The target is a nicotinamide-nucleotide amidohydrolase family protein from an Actinomycetota bacterium.

Target sequence: MSSTRRGAARVVELLHANGKSICTAESITGGDLASALVDIAGASTVFAGGVTTYSLEAKRAVLGFSETELADGAVSAEVATYMAQRVRKLFGTDYALSTTGVAGPGPHRGVAQGTVWLGFASKTSSGAISVDLAGVRDLPTSGSARNVIREAAVTAALDLVFTQAVFDGLHPQT

Starting minibinder: MLKTIIVEQKVDEDGRPYLEADVTVERKNPDGTVDREEERLRLYAEDGDGPFNFTYEDSMRVLRAAREEIKRRLR

The predicted pose of the binder on its target:
Amino acid sequence: MSSTRRGAARVVELLHANGKSICTAESITGGDLASALVDIAGASTVFAGGVTTYSLEAKRAVLGFSETELADGAVSAEVATYMAQRVRKLFGTDYALSTTGVAGPGPHRGVAQGTVWLGFASKTSSGAISVDLAGVRDLPTSGSARNVIREAAVTAALDLVFTQAVFDGLHPQT
Amino acid sequence: MLKTIIVEQKVDEDGRPYLEADVTVERKNPDGTVDREEERLRLYAEDGDGPFNFTYEDSMRVLRAAREEIKRRLR
Repeated sequence: MSSTRRGAARVVELLHANGKSICTAESITGGDLASALVDIAGASTVFAGGVTTYSLEAKRAVLGFSETELADGAVSAEVATYMAQRVRKLFGTDYALSTTGVAGPGPHRGVAQGTVWLGFASKTSSGAISVDLAGVRDLPTSGSARNVIREAAVTAALDLVFTQAVFDGLHPQT
Repeated sequence: MLKTIIVEQKVDEDGRPYLEADVTVERKNPDGTVDREEERLRLYAEDGDGPFNFTYEDSMRVLRAAREEIKRRLR
């Protein structure tokens, strides 16, 4: 079982056991985070849905970002946090995850390839973490490298929400 | 009470990279006003040999430490 599948399975199991729900707002991962959750049997009990706001305009249209909020692009703590908070309110879930970053090839708006922000939101906490997926930066160029980074971002997002949920007091399956 | 936690790789005045957890705790008072407290925690590379780029595991370690500190303060 891949690390992504293990990560998705334990998130679905934890949320199901505690009667909690989750949704997603994805940029860099392009829908793969939602797909990873749906791959797990029983996901329908916890996964409400998600949005893929890949472009800046999609973030404006779907998640209500202003031009000012996006003036410096979307690869930041603030945008990742707002993506998670806003999608959580949109779907009415207990938890939300967001992803934004630079998969490559090369940098984007001066932000290095492999720079990723993962956002999270719940009723009592929200925020974002930056992750440097530098372990994948030296891979062969173009599509391979970018898709390895995108897959690593999915796995990291799943670990993030699992950690947050456990810290919130959710109990693993008993 | 609302907690906001941001973990970001930064560079100090000497050019050395570190991870910062920026934690904001908001508490709503009975009169409707909101108290905000902010705390920052720094973590440099563990063995002093860290690369200039922190890994995902480093960011998760700092996030967990920040969550534990919040828990201690709010007991």

All structures and binding outcomes here are computed estimates, not measurements.

Problem: How does the binder fare with leucine in place of Ile6, in its first strand, and phenylalanine in place of Tyr56, in its helix?

Solution: It comes out behind in the prediction, so the starting design remains the current lead. Ile6 rests against target Ala77, Trp117, Gly127 and Ala128, whereas leucine, branched differently, keeps only Gly127. Phenylalanine reaches target Leu160 but lacks the hydroxyl that bonds to Asp159. Either loss could matter.

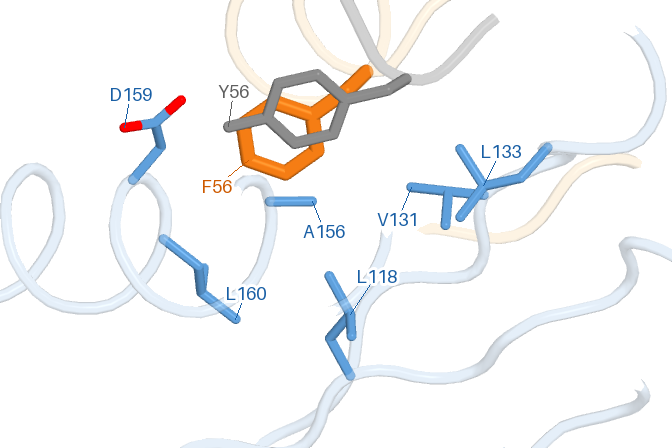
Phenylalanine (orange) in place of Tyr56 (gray), with target residues including Val131, Asp159 and Leu160 in blue. Dashes in these pictures mark polar contacts in a single prediction; the discussion ignores those that don't recur across predictions.

Problem: What about arginine in place of loop residue Asn53, with phenylalanine in place of helix residue Leu63?

Solution: This candidate outperforms in silico and becomes the current lead. Arginine adds a salt bridge to the existing contact with target Asp132. Where leucine only grazes the target, the larger ring settles against its Phe120, Ile129, Leu160 and Thr163. Charge pairing and hydrophobic filling may both contribute.

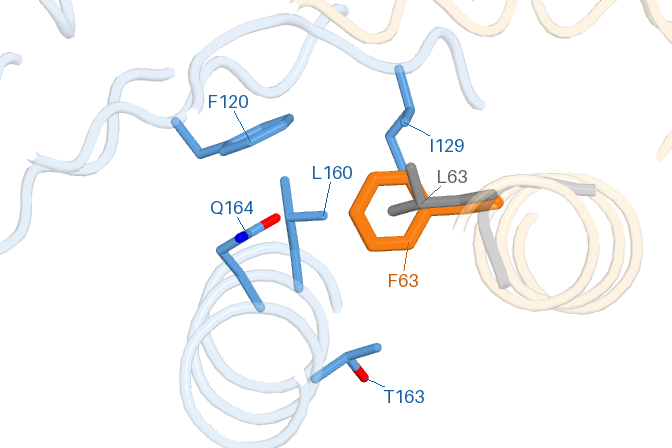
Phenylalanine in place of Leu63, with target Phe120, Ile129, Leu160 and Thr163.

Problem: What follows from glutamine in place of Ile6 and tyrosine in place of Val7, both in the first strand?

Solution: The candidate falls far behind in the prediction. In the current lead, Ile6 lies against target Trp117, while Val7 pairs its backbone with target Ala128 and Ser130. The edited binder cannot be placed reliably, so its contacts are unknown; added polarity and bulk may disrupt this pairing.

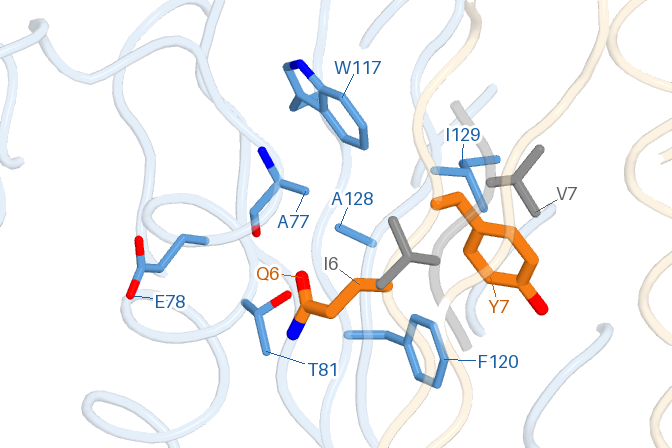
Glutamine in place of Ile6 and tyrosine in place of Val7, overlaid on the earlier pose beside target Trp117 and Ile129.

Problem: How do tryptophan in place of strand residue Gln9 and tyrosine in place of loop residue Phe54 perform?

Solution: Together they are expected to hurt. Tryptophan spreads across target Ser130, Val131 and Asp132, but the hydrogen bond to Ser130 disappears, perhaps a poor exchange. Binder position 54 skims target Asp132 either way.

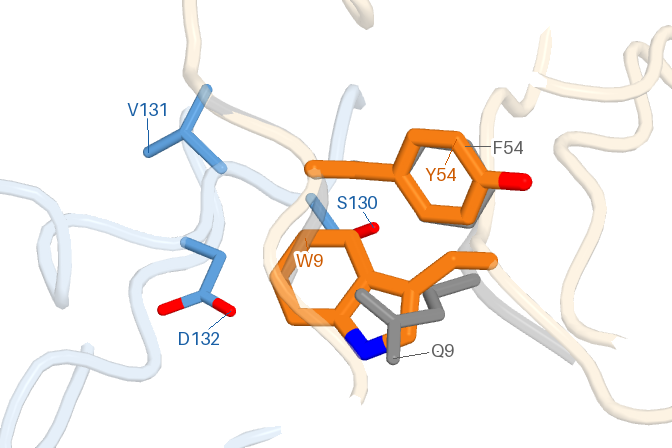
Tryptophan in place of Gln9 and tyrosine in place of Phe54, with target Ser130, Val131 and Asp132.

Problem: What does asparagine in place of Arg67 do in the helix?

Solution: It comes out far ahead in the prediction, giving a new current lead. Arginine's bonds to target Ser125 and Asp168 give way to a hydrogen bond with Gln164, while contact with Phe167 persists. Binder Lys3 takes over the salt bridge to target Asp168, and binder Arg64 meets target Phe167. The shorter amide plausibly fits better here.

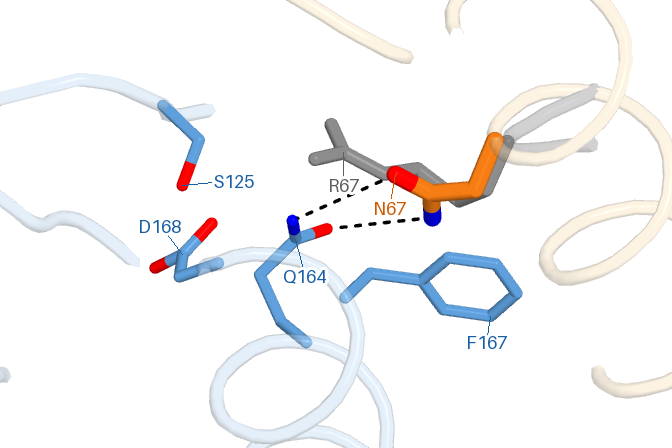
Asparagine in place of Arg67, with target Ser125, Gln164, Phe167 and Asp168.

Problem: What if the helix carries phenylalanine in place of Tyr56 and tyrosine in place of Ser59?

Solution: The prediction is about level, and neither edit is kept. Phenylalanine retains target Val131 and Ala156 and adds Asp159. Tyrosine trades serine's hydrogen bond to the target Ser130 backbone for packing along Ile129 to Val131, possibly an even exchange.

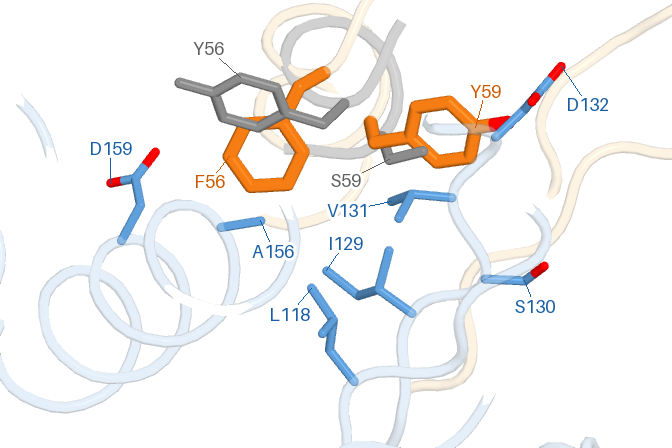
Phenylalanine in place of Tyr56 and tyrosine in place of Ser59, with target Ser130, Val131 and Asp159.

Problem: How about lysine in place of Leu2, in the first strand, and leucine in place of Tyr44, in the third?

Solution: Little changes in silico, so the current lead stays. Leu2 leans on target Thr124, whereas lysine only brushes Lys123 and Thr124. Binder position 44 has no lasting target contact in either form.

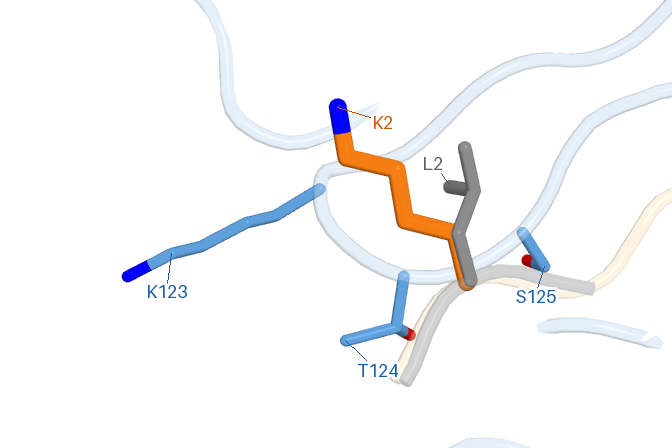
Lysine in place of Leu2, with target Lys123 and Thr124.

Problem: What happens with glutamine in place of strand residue Val7 and leucine in place of helix residue Phe63?

Solution: This candidate underperforms heavily in silico. Glutamine preserves valine's backbone bonds and its contact with target Ile129, but leucine loses the ring's contacts with target Phe120, Ile129 and Leu160. An underfilled hydrophobic patch is a likely cause, though a polar glutamine beside it may also cost.

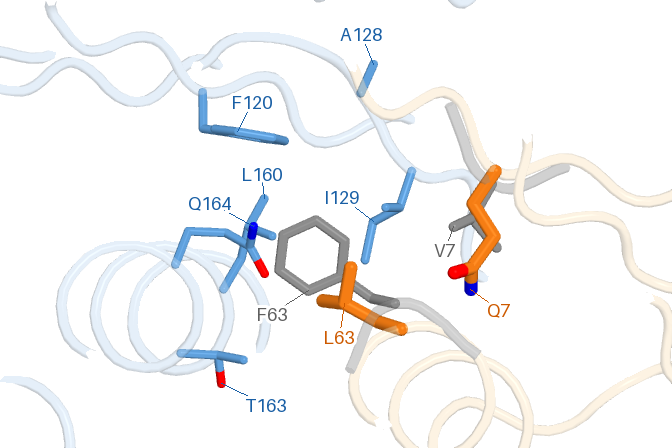
Glutamine in place of Val7 and leucine in place of Phe63, with target Phe120, Ile129 and Leu160.

Problem: How does the first strand take arginine in place of both Leu2 and Thr4?

Solution: The predicted result is roughly a tie, and the edits are set aside. Arg2 loosens leucine's contact with target Thr124. Arg4 reaches beyond threonine toward target Thr81 and Gln85, but likewise only skims the surface.

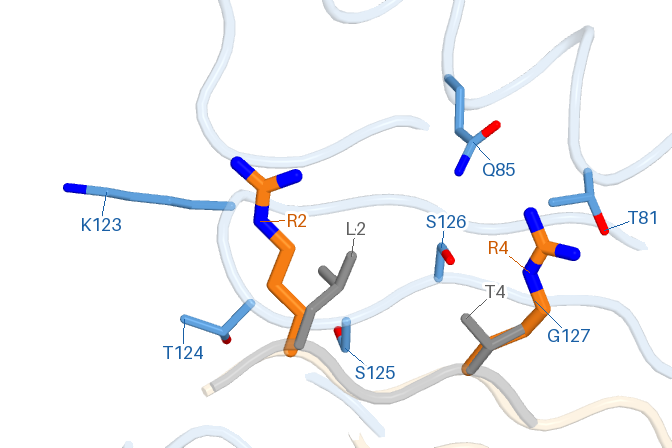
Arginine in place of Leu2 and Thr4, with target Thr81, Gln85 and Thr124.

Problem: What comes of alanine in place of strand residue Glu8 and methionine in place of loop residue Phe54?

Solution: They are expected neither to help nor to hurt, and are not adopted. Alanine still touches target Trp117, suggesting that glutamate's charge is dispensable. Methionine, like phenylalanine, hardly reaches target Asp132.

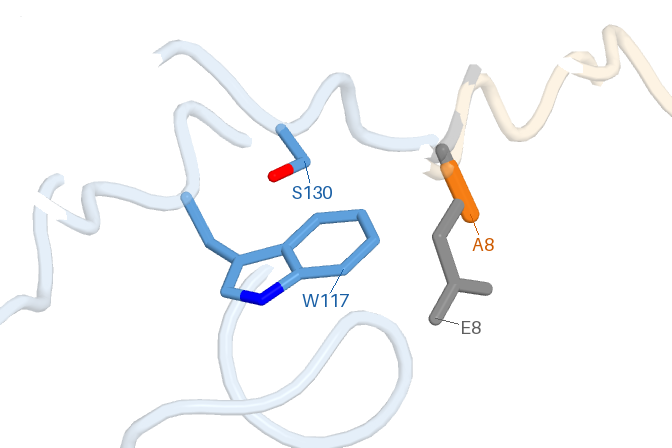
Alanine in place of Glu8, with target Trp117 and Ser130.

Problem: What is the effect of tyrosine in place of Phe52, in a loop?

Solution: The candidate runs about even in silico, leaving the current lead in place. Neither ring steadily engages the target, so the added hydroxyl presumably finds no partner there.

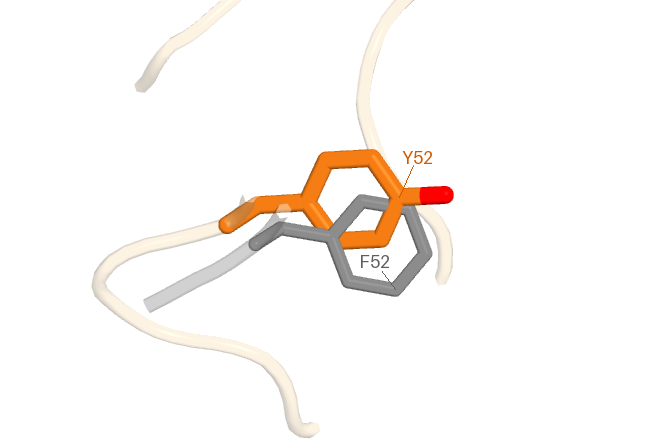
Tyrosine in place of Phe52, with no target residue near enough to show.

Problem: What about leucine in place of strand residue Val7, with valine in place of helix residue Asn67?

Solution: The pair is expected to hurt greatly. Leucine keeps the local backbone pairing but loses an additional hydrogen bond to target Ser130, and binder Leu2 and Lys3 lose their hold on target Thr124. Valine still meets target Phe167 but cannot make asparagine's bond to Gln164. Strand fraying or the missing amide could be responsible.

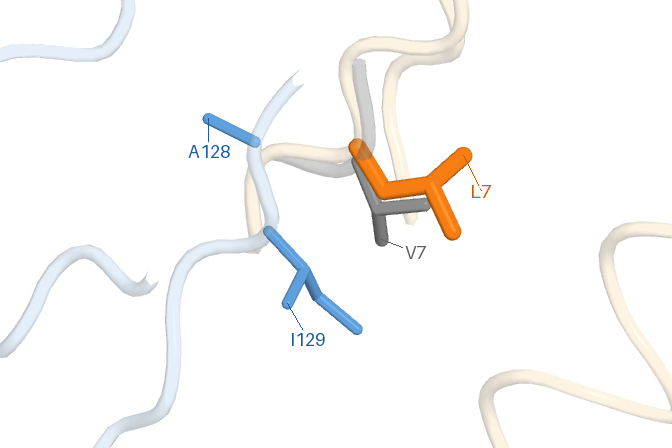
Leucine in place of Val7, with target Ala128 and Ile129.

Problem: How do threonine in place of strand residue Ile5 and isoleucine in place of helix residue Lys71 fare?

Solution: The prediction hardly moves, and neither is carried forward. Threonine keeps the backbone bonds to target Ser126 and Ala128, and isoleucine keeps the contact with target Phe167. Binder Lys3 loses its salt bridge to target Asp168, suggesting that this bridge is not essential.

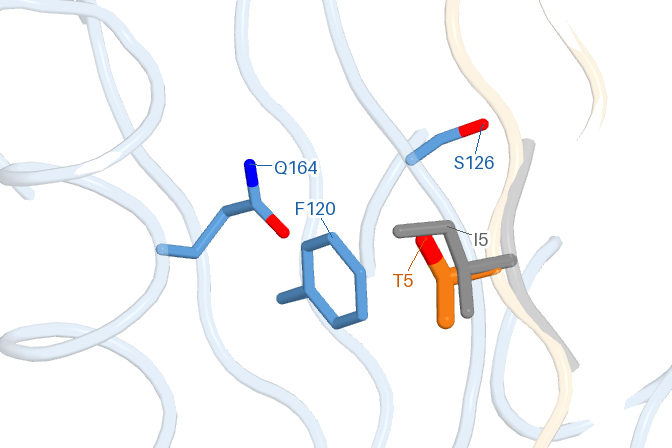
Threonine in place of Ile5, with target Phe120, Ser126 and Gln164.

Problem: What results from lysine in place of strand residue Leu2 and proline in place of loop residue Glu46?

Solution: This candidate comes out ahead in the prediction and becomes the current lead. The contacts do not explain why: lysine loosens the contact with target Thr124, and binder position 46 has no steady target partner before or after. Proline might stiffen the loop, but it is not tested alone.

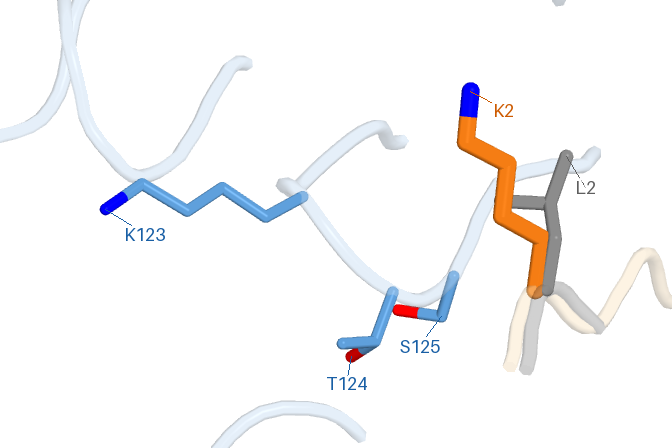
Lysine in place of Leu2, with target Lys123, Thr124 and Ser125.

Problem: What if the helix has glycine in place of Phe63 and leucine in place of Arg64?

Solution: It underperforms by a wide margin in silico. Leucine retains arginine's contacts with target Thr163 and Phe167, but glycine loses all of the ring's packing, and binder Asn67 no longer bonds to target Gln164. Glycine probably leaves a cavity and may weaken the helix, though the two edits are not separated.

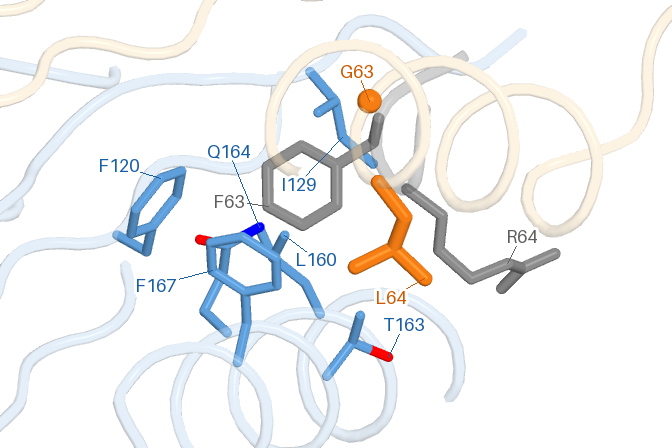
Glycine in place of Phe63 and leucine in place of Arg64, with target Phe120, Ile129, Leu160 and Phe167.

Problem: How does threonine in place of loop residue Asp47 perform?

Solution: No real difference is predicted, and the edit is dropped. Neither residue holds a contact with the target, which may explain why removing the charge matters little.

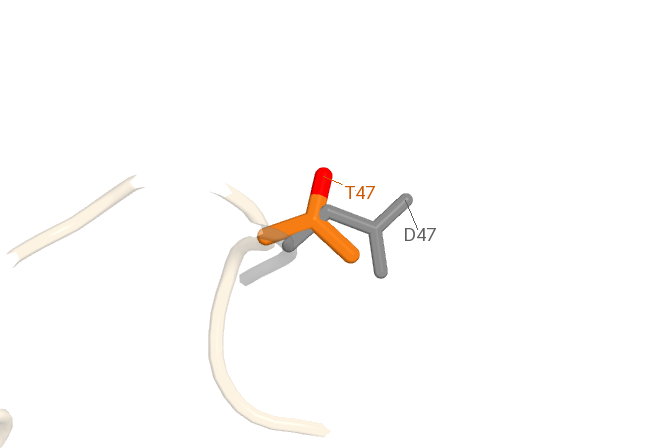
Threonine in place of Asp47, with no target residue close enough to appear.

The best design overall comes out far ahead of the start in the prediction, with a confidently modelled interface. It carries lysine in place of Leu2, proline in place of Glu46, arginine in place of Asn53, phenylalanine in place of Leu63 and asparagine in place of Arg67.

Final sequence: MKKTIIVEQKVDEDGRPYLEADVTVERKNPDGTVDREEERLRLYAPDGDGPFRFTYEDSMRVFRAANEEIKRRLR

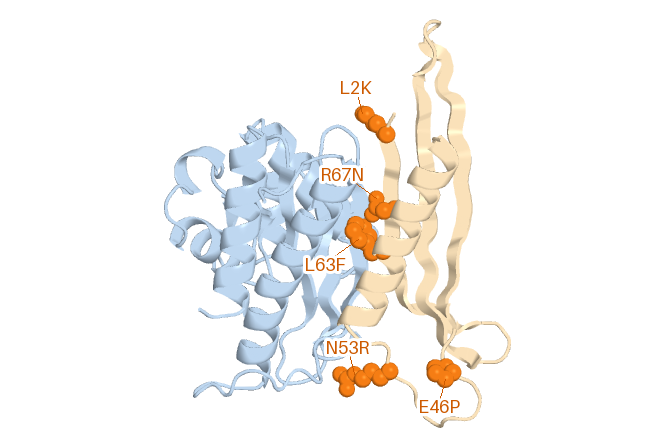
The final complex, with the target pale blue, the binder pale orange and side chains that differ from the start as orange spheres.

The predictions favor a binder whose first strand pairs, through the backbones of positions 3, 5 and 7, with target Thr124 to Ser130. Hydrophobic, beta-branched side chains appear to suit binder positions 6 and 7, beside target Trp117 and Ile129.

On the binder's helix, they favor an aromatic ring at 63 to cover target Phe120, Ile129 and Leu160, and a short amide at 67 to bond with target Gln164, the only gain traced to a single edit. A ring at binder position 56 against target Val131, and a positive charge at loop position 53 facing target Asp132, extend the interface.

The predictions argue against shrinking binder Phe63, replacing Ile6, enlarging Val7, or giving up the hydrogen bonds of Gln9 and Asn67, although each warning rests on paired edits.